# Mutating a nanobody against phosphoribosylglycinamide formyltransferase

The target, phosphoribosylglycinamide formyltransferase, is modelled with this sequence: MPHPIMFSDDDPLLAKVRKVALGFPEAFEKVSHGRPAFFVSKMFVMYGGSVRPQTKGADYVQYPRSIMVKVDESDRRALEQDRRFFYPAYLGPSGWLGLDLAATKKVDWNEVTELIDASYRLVAPRKLLLRLDEA

The starting nanobody has this sequence: QVQLVESGGGLVQAGGSLRLSCAASRSTSSRFTVGWYRQAPGKQRELVADIYGNGSTKYADSVKGRFTIARDNAKNTAYLQMNSLKPEDTAVYYCNALILAGRFKDLWGQGTQVTVSS

This is the structural model for those sequences.
Amino acid sequence: MPHPIMFSDDDPLLAKVRKVALGFPEAFEKVSHGRPAFFVSKMFVMYGGSVRPQTKGADYVQYPRSIMVKVDESDRRALEQDRRFFYPAYLGPSGWLGLDLAATKKVDWNEVTELIDASYRLVAPRKLLLRLDEA
Amino acid sequence: QVQLVESGGGLVQAGGSLRLSCAASRSTSSRFTVGWYRQAPGKQRELVADIYGNGSTKYADSVKGRFTIARDNAKNTAYLQMNSLKPEDTAVYYCNALILAGRFKDLWGQGTQVTVSS
């Protein structure tokens, strides 16, 4: 059963995230749980996410204009102290963090690109990483 | 240092065709997203078509079925085939390329005028 669509294809932030993510070797997009998700066999970016409520029965807090990325252990402690980052429901225990792109007036696209690159490198096969480094 | 060189614009009668080209000045990889945008006088710049690094495409509703974006990675060139042109397609067309060569680079061409007469 497909989830309800939780994004607008006219979202200009999604448009740039899509352009960045689909630039990585063998990357492809599909809708996963109603959200745009980017894969190289395993997922390395999802656009949009949520935070589990502390109170049972309460609504999840939605971050529809965000990216969820897998984060290296060495970076996680510092990023978790940055208020723009959130601990996403379901993916958080697997080492993912969310960055709220709507938290500031201007998005730092170099930072976003670096986060997506690092996430890709955590999940992609070694041969694709060699191709990425040669380019 | 990468520059985008656009060509193929001009004057054409309604119902006619044009092919725009956008050539990158240096070798690019399949990781480039290339797109065409257009801006008519007094209007906001709008997406016409994108072709992503993986080869998939996105079109504005107003051009679906009439325009086709394609790329030739060996020539570092993207093309926009514009068929069944209408006066409403009159605009300056801009090539956009997003390059992931260690840094995010969002490059724009100078633009080429397309004029469709009735």

The site is built around a target helix bearing Ala15, Lys16, Arg18, Lys19, Val20, Leu22 and Gly23. Trp109, Asn110, Thr113 and Leu132 contribute from other helical segments, and Asp9, Phe24 and Ala27 from loops. Residues are numbered sequentially along each chain, without an antibody numbering scheme.

All structures and binding changes here come from computer prediction, with nothing measured in the lab. Each trial is compared with the parent sequence, meaning the best design so far.

## Trial 1: T33G and S56V

Following T33G and S56V, the complex shows impaired predicted binding. In CDR1, the binder's Thr33 rests against target Lys19 and hydrogen-bonds to its backbone, whereas glycine hardly reaches it. In CDR2, Ser56 only grazes target Leu22, and valine makes no lasting contact.

The nanobody shifts, bringing its Phe32 onto target Val20 and Gly23 but breaking the links from its Arg31, Tyr37 and Asn54 to Leu132, Lys19 and Leu22, respectively. Losing the threonine is a plausible cause, though the two mutations cannot be separated. Neither is kept.

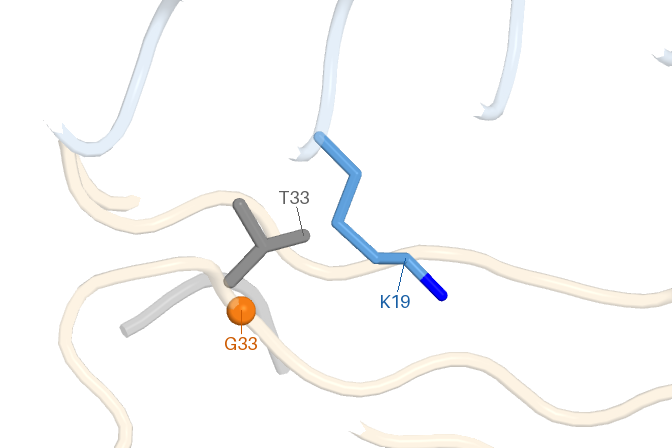
T33G beside target Lys19, with the old side chain in gray, the new one in orange and target residues in blue. Dashes in these pictures mark polar contacts in a single prediction; the discussion ignores those that don't recur across predictions.

## Trial 2: Y52L

With Y52L included, the binder is predicted to fall far short of the parent sequence. Its CDR2 residue Tyr52 lies against target Arg18, Lys19 and Leu22, where a flat ring suits the hydrocarbon portions of those side chains. With leucine, no reliable binding arrangement emerges, suggesting that hydrophobicity alone is not enough. Tyr52 stays.

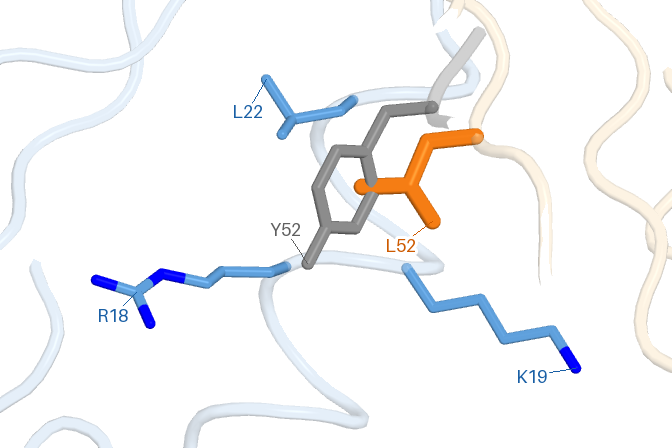
Y52L with target Arg18, Lys19 and Leu22.

## Trial 3: D50E and F104Y

Here D50E and F104Y are evaluated together, and the result is a looser predicted binder than the parent sequence. In CDR2, Glu50 preserves the salt bridge that Asp50 makes with target Lys19. In CDR3, Tyr104 keeps the phenylalanine's contacts with target Val20 and Trp109 and its backbone hydrogen bond to Asn110, but trades packing against Lys16 for packing against Asn110.

Elsewhere, binder Lys58 loses its salt bridge to target Asp9, and binder Leu100 leaves Gly23. These conservative mutations seem to disturb the surrounding fit, but this trial cannot say which is responsible. Both are dropped.

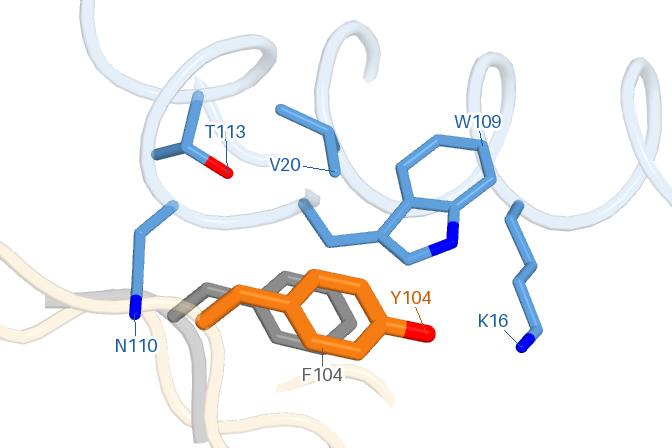
F104Y among target Lys16, Val20, Trp109, Asn110 and Thr113.

## Trial 4: K58F

After K58F, the complex shows improved predicted binding. The binder's Lys58, in CDR2, forms a salt bridge with target Asp9, and phenylalanine instead packs against that same residue. Exposed salt bridges often contribute little because water competes for both charges. A neutral ring may cover this spot better, while also removing a positive charge near target Arg18. K58F enters the parent sequence.

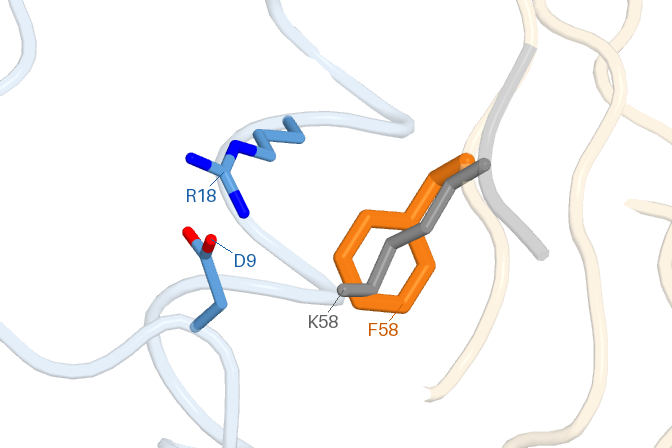
K58F near target Asp9 and Arg18.

## Trial 5: Y52E and S56N

As long as Y52E and S56N are included, the binder is expected to underperform the parent sequence by a wide margin. Glutamate might seem a good partner for target Arg18 and Lys19, but it lacks the ring that Tyr52 lays against them and Leu22. Asn56 replaces a serine with only marginal contact. The variant cannot be placed on the target with confidence, so neither mutation's share is clear, and both are discarded.

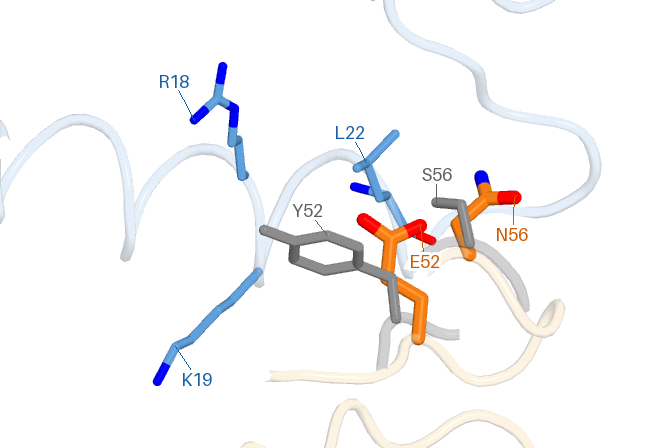
Y52E and S56N laid onto the parent's pose, with target Arg18, Lys19 and Leu22.

## Trial 6: D106E

The mutation under evaluation is D106E, and it yields a tighter predicted binder than the parent sequence. Both aspartate and glutamate at this CDR3 position form a salt bridge with target Lys16, while the hydrogen bond from binder Tyr37 to target Lys19 disappears. The contacts alone do not explain the gain, although glutamate's extra methylene may let the charges meet more comfortably. D106E is carried forward alongside K58F.

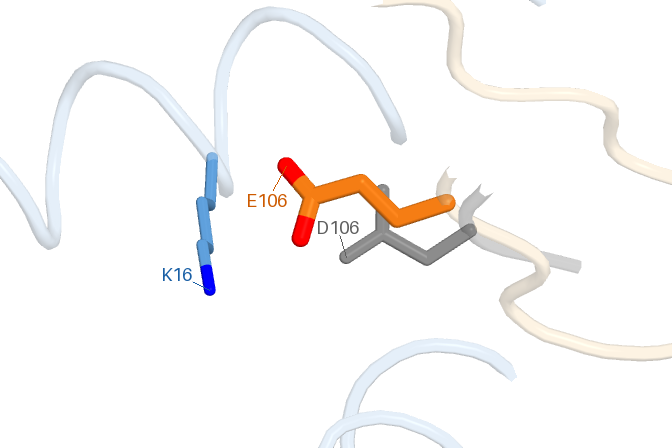
D106E facing target Lys16.

## Trial 7: R31L

Following R31L, predicted binding is severely impaired. In the parent sequence, Arg31 of CDR1 hydrogen-bonds to the backbone of target Gly23. Leucine has no side-chain donor and finds no stable contact.

The binder repositions, with its Phe32 settling against target Gly23, Phe24 and Leu132. Meanwhile, its Asn54 loses a backbone hydrogen bond to Leu22, Leu98 leaves Lys19, and Phe104 leaves Val20. The arginine appears to hold the wider interface in register, and it is retained.

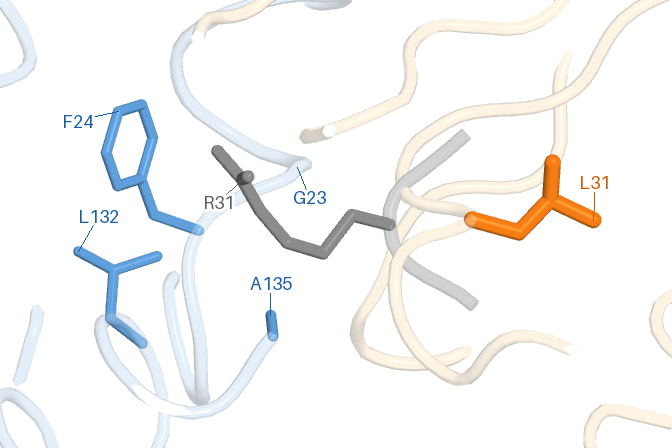
R31L near target Gly23, Phe24, Leu132 and Ala135.

## Trial 8: Y52G

A binder carrying Y52G is predicted to do far worse than the parent sequence. Glycine removes the whole side chain that covers target Arg18, Lys19 and Leu22, and it makes the backbone more flexible. No dependable model of the complex results, consistent with the ring being a central support. The mutation is not kept.

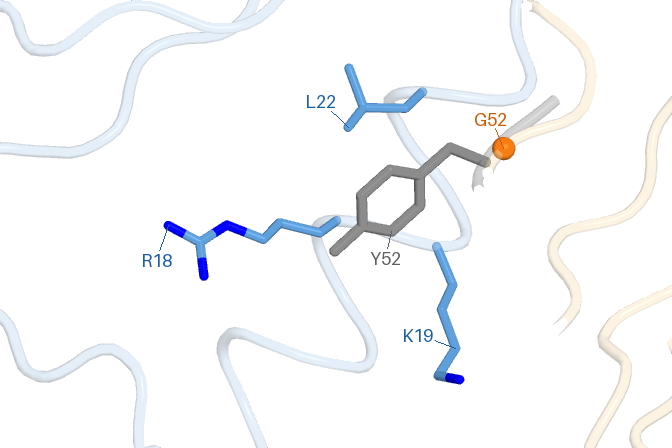
Y52G superimposed on the parent's pose beside target Arg18, Lys19 and Leu22.

## Trial 9: R31I

This trial evaluates R31I, which gives a looser predicted binder than the parent sequence. Like leucine, isoleucine cannot replace the arginine's hydrogen bond to target Gly23, and the nanobody shifts its Phe32 onto Gly23 and Phe24. The backbone hydrogen bond to target Leu22 passes from binder Asn54 to Gly53, while binder Phe104 loses both its contact with Val20 and its bond to Asn110. A change in CDR1 again reaches as far as CDR3, and Arg31 stays.

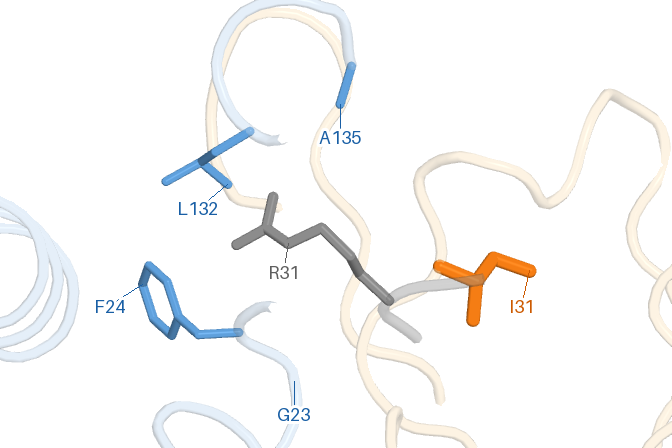
R31I near target Gly23, Phe24, Leu132 and Ala135.

## Trial 10: F58R

After F58R, the complex shows a large drop in predicted binding. Where the binder's Phe58 simply rests on target Asp9, arginine forms salt bridges with Asp9 and Glu29, and binder Tyr37 regains its bond to Lys19. However, the new arginine also presses against target Arg18. Repulsion between these like charges, together with loss of the ring, probably outweighs the new attractions. Phe58 remains.

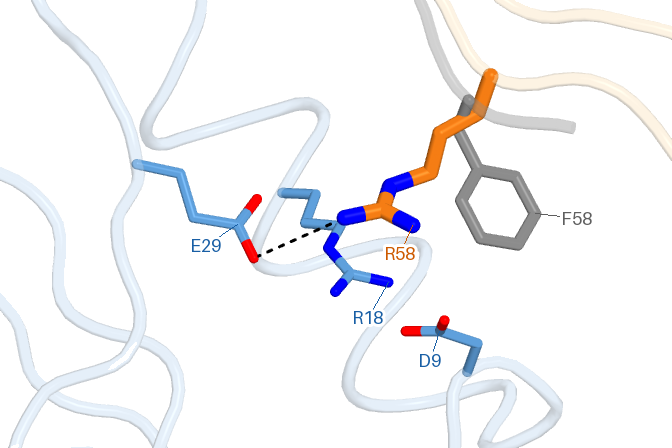
F58R among target Asp9, Arg18 and Glu29.

## Trial 11: Y52M

With Y52M included, the binder is expected to trail the parent sequence badly. Methionine is long and hydrophobic, but it offers target Arg18, Lys19 and Leu22 neither a rigid face nor a hydroxyl. The binder's placement becomes uncertain, which suggests that a flexible chain cannot stand in for tyrosine. The parent sequence is unchanged.

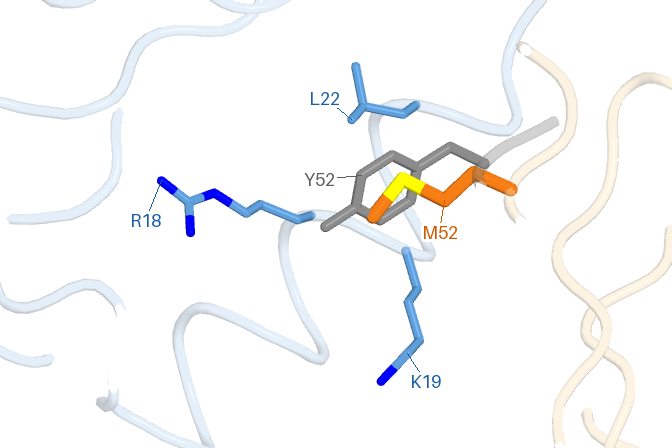
Y52M with target Arg18, Lys19 and Leu22.

## Trial 12: F58Y and A101S

It is F58Y with A101S that is evaluated here, and the resulting binder is predicted to be looser than the parent sequence. Its Tyr58 sits against target Asp9 as phenylalanine does, and neither alanine nor serine at CDR3 position 101 makes sustained contact with the target. The contacts leave the decline unexplained, and either added hydroxyl could be responsible. Neither mutation is adopted.

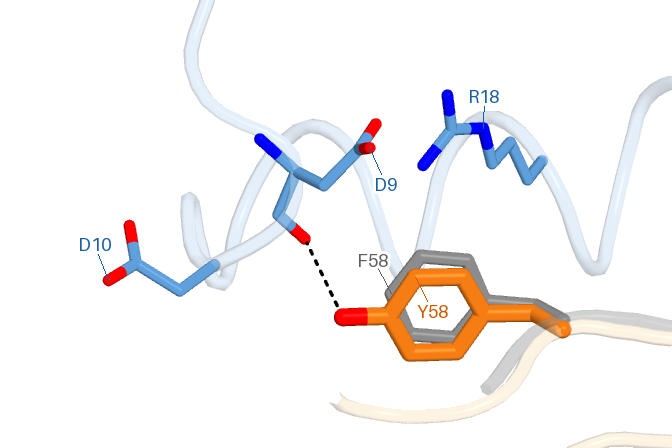
F58Y near target Asp9, Asp10 and Arg18.

## Trial 13: R31M and F58S

Following R31M and F58S, the complex shows greatly impaired predicted binding. The binder's Met31 gives up the hydrogen bond to target Gly23, and its Ser58 no longer reaches Asp9.

As the nanobody moves, its Phe32 meets target Gly23 and Leu132, and Tyr37 bonds to Lys19. However, its Tyr52 slips off Arg18, and Phe104 leaves Val20 and Trp109. The movement resembles that seen with the other Arg31 replacements, but both mutations remove a contact and either may contribute. Both are dropped.

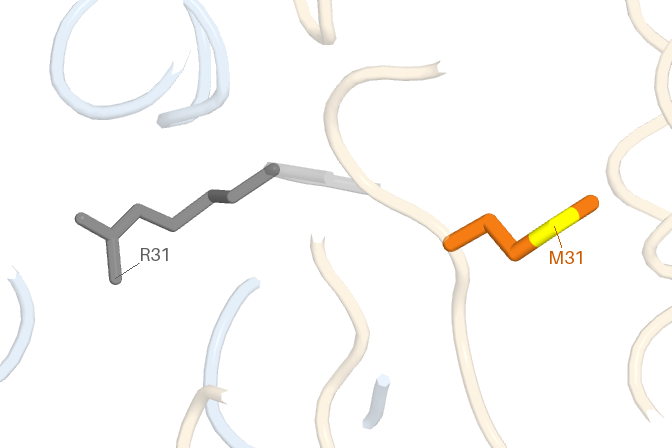
R31M with the parent binder laid onto the new pose, where no target residue is close enough to be drawn.

## Trial 14: Y52W

As long as Y52W is present, the binder is predicted to perform far below the parent sequence. Tryptophan keeps an aromatic face for target Arg18, Lys19 and Leu22, yet it yields no trustworthy binding arrangement either. Since smaller, flexible and larger replacements all fare poorly, the site seems to need tyrosine's particular shape, and perhaps its hydroxyl. Tyr52 is retained.

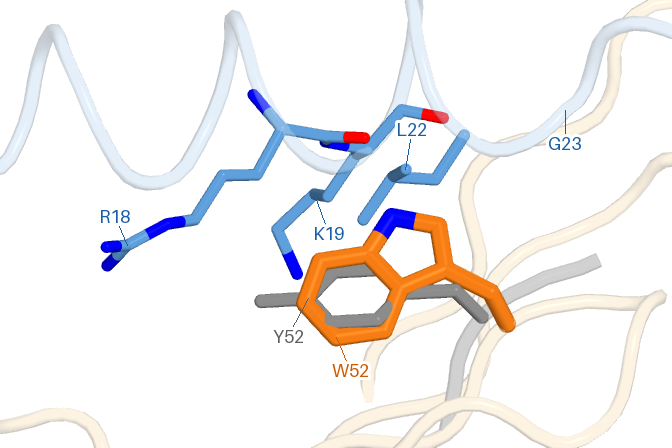
Y52W overlaid on the parent's pose with target Arg18, Lys19, Leu22 and Gly23.

## Trial 15: F32N and G53S

The pair under evaluation is F32N and G53S, and it produces a tighter predicted binder than the parent sequence. In CDR2, Gly53 only brushes target Leu22 and Gly23, whereas serine hydrogen-bonds to the Leu22 backbone. Binder Asn54 loses its own backbone bond to Leu22, and Tyr37 recovers its bond to Lys19.

In CDR1, neither Phe32 nor Asn32 holds a contact with the target. The serine offers the more visible explanation, but removing the phenylalanine that engages in the shifted arrangements could also help. Both mutations join the parent sequence.

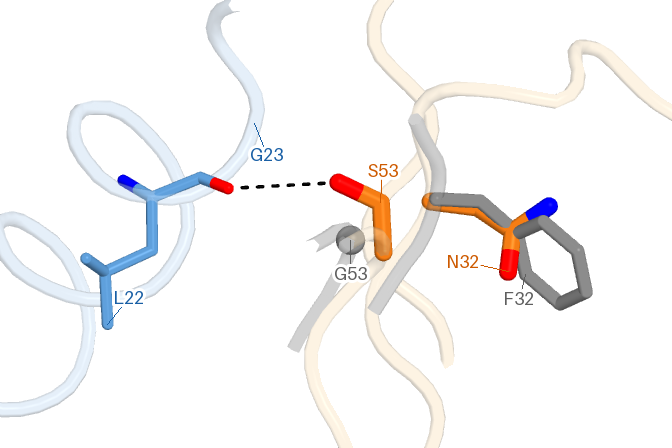
G53S and F32N, shown with target Leu22 and Gly23.

## Trial 16: L100F

After L100F, predicted binding is much weaker. The binder's Leu100, in CDR3, fits against target Val20 and Gly23. Phenylalanine keeps Val20 but exchanges Gly23 for Thr113. Because glycine has no side chain, it leaves a shallow patch on the helix, which branched leucine probably fills better than a wide ring does. Leu100 stays.

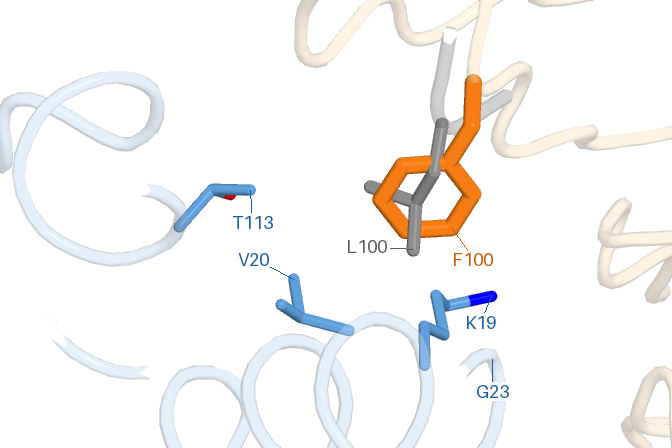
L100F among target Lys19, Val20, Gly23 and Thr113.

## Trial 17: F104Y

With F104Y included, the binder is expected to track the parent sequence closely. Both rings lie against target Val20, Trp109 and Asn110, and the backbone hydrogen bond to Asn110 persists. The hydroxyl seems to be tolerated without adding anything, so Phe104 is kept. This points toward D50E as the liability in trial 3, although the parent sequence has since changed.

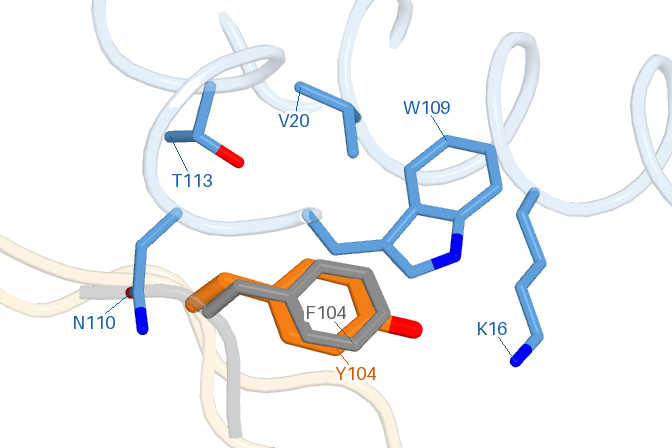
F104Y with target Lys16, Val20, Trp109, Asn110 and Thr113.

## The resulting design

The best design overall comes from trial 15 and carries F32N, G53S, K58F and D106E. Its interface is modelled with confidence, and its predicted binding is far better than that of the starting nanobody.

Its sequence is: QVQLVESGGGLVQAGGSLRLSCAASRSTSSRNTVGWYRQAPGKQRELVADIYSNGSTFYADSVKGRFTIARDNAKNTAYLQMNSLKPEDTAVYYCNALILAGRFKELWGQGTQVTVSS

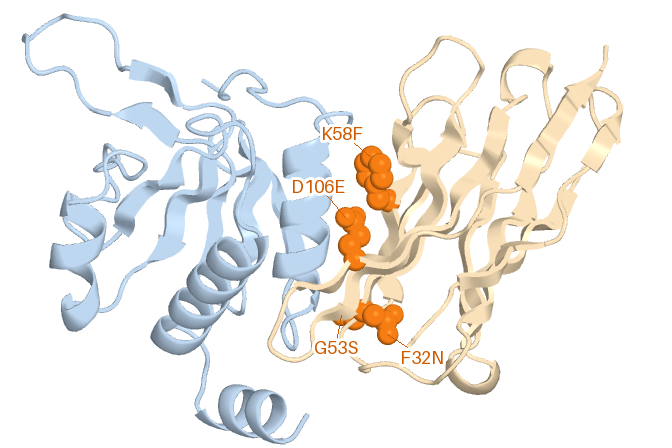
The whole final complex, with the target in pale blue, the binder in pale orange and the side chains that differ from the start as orange spheres.

## What this target wants from a binder

The predictions favor a binder that closely covers the target helix from Lys16 to Gly23. Tyrosine at binder position 52 spans Arg18, Lys19 and Leu22, and none of the replacements tried can take its place. Target Lys19 is further enclosed by packing from Thr33 and Leu98 and by hydrogen bonds from Tyr37 and Asn96. Around target Val20, the models prefer leucine at binder position 100 and accept phenylalanine or tyrosine at 104, which also reaches Trp109 and Asn110.

Around this core, the predictions favor Arg31 bonding to the backbone of target Gly23, Glu106 pairing with Lys16, and a neutral Phe58 against Asp9. Ser53, which bonds to the Leu22 backbone, is favored in combination with Asn32.

They argue against hydrophobic replacements for Arg31, phenylalanine at 100, and a positive charge at 58 near target Arg18. More tentatively, they discourage stripping the side chain from Thr33 or lengthening Asp50. In these models, an added salt bridge matters less than the neighboring charges and the fit of the whole interface.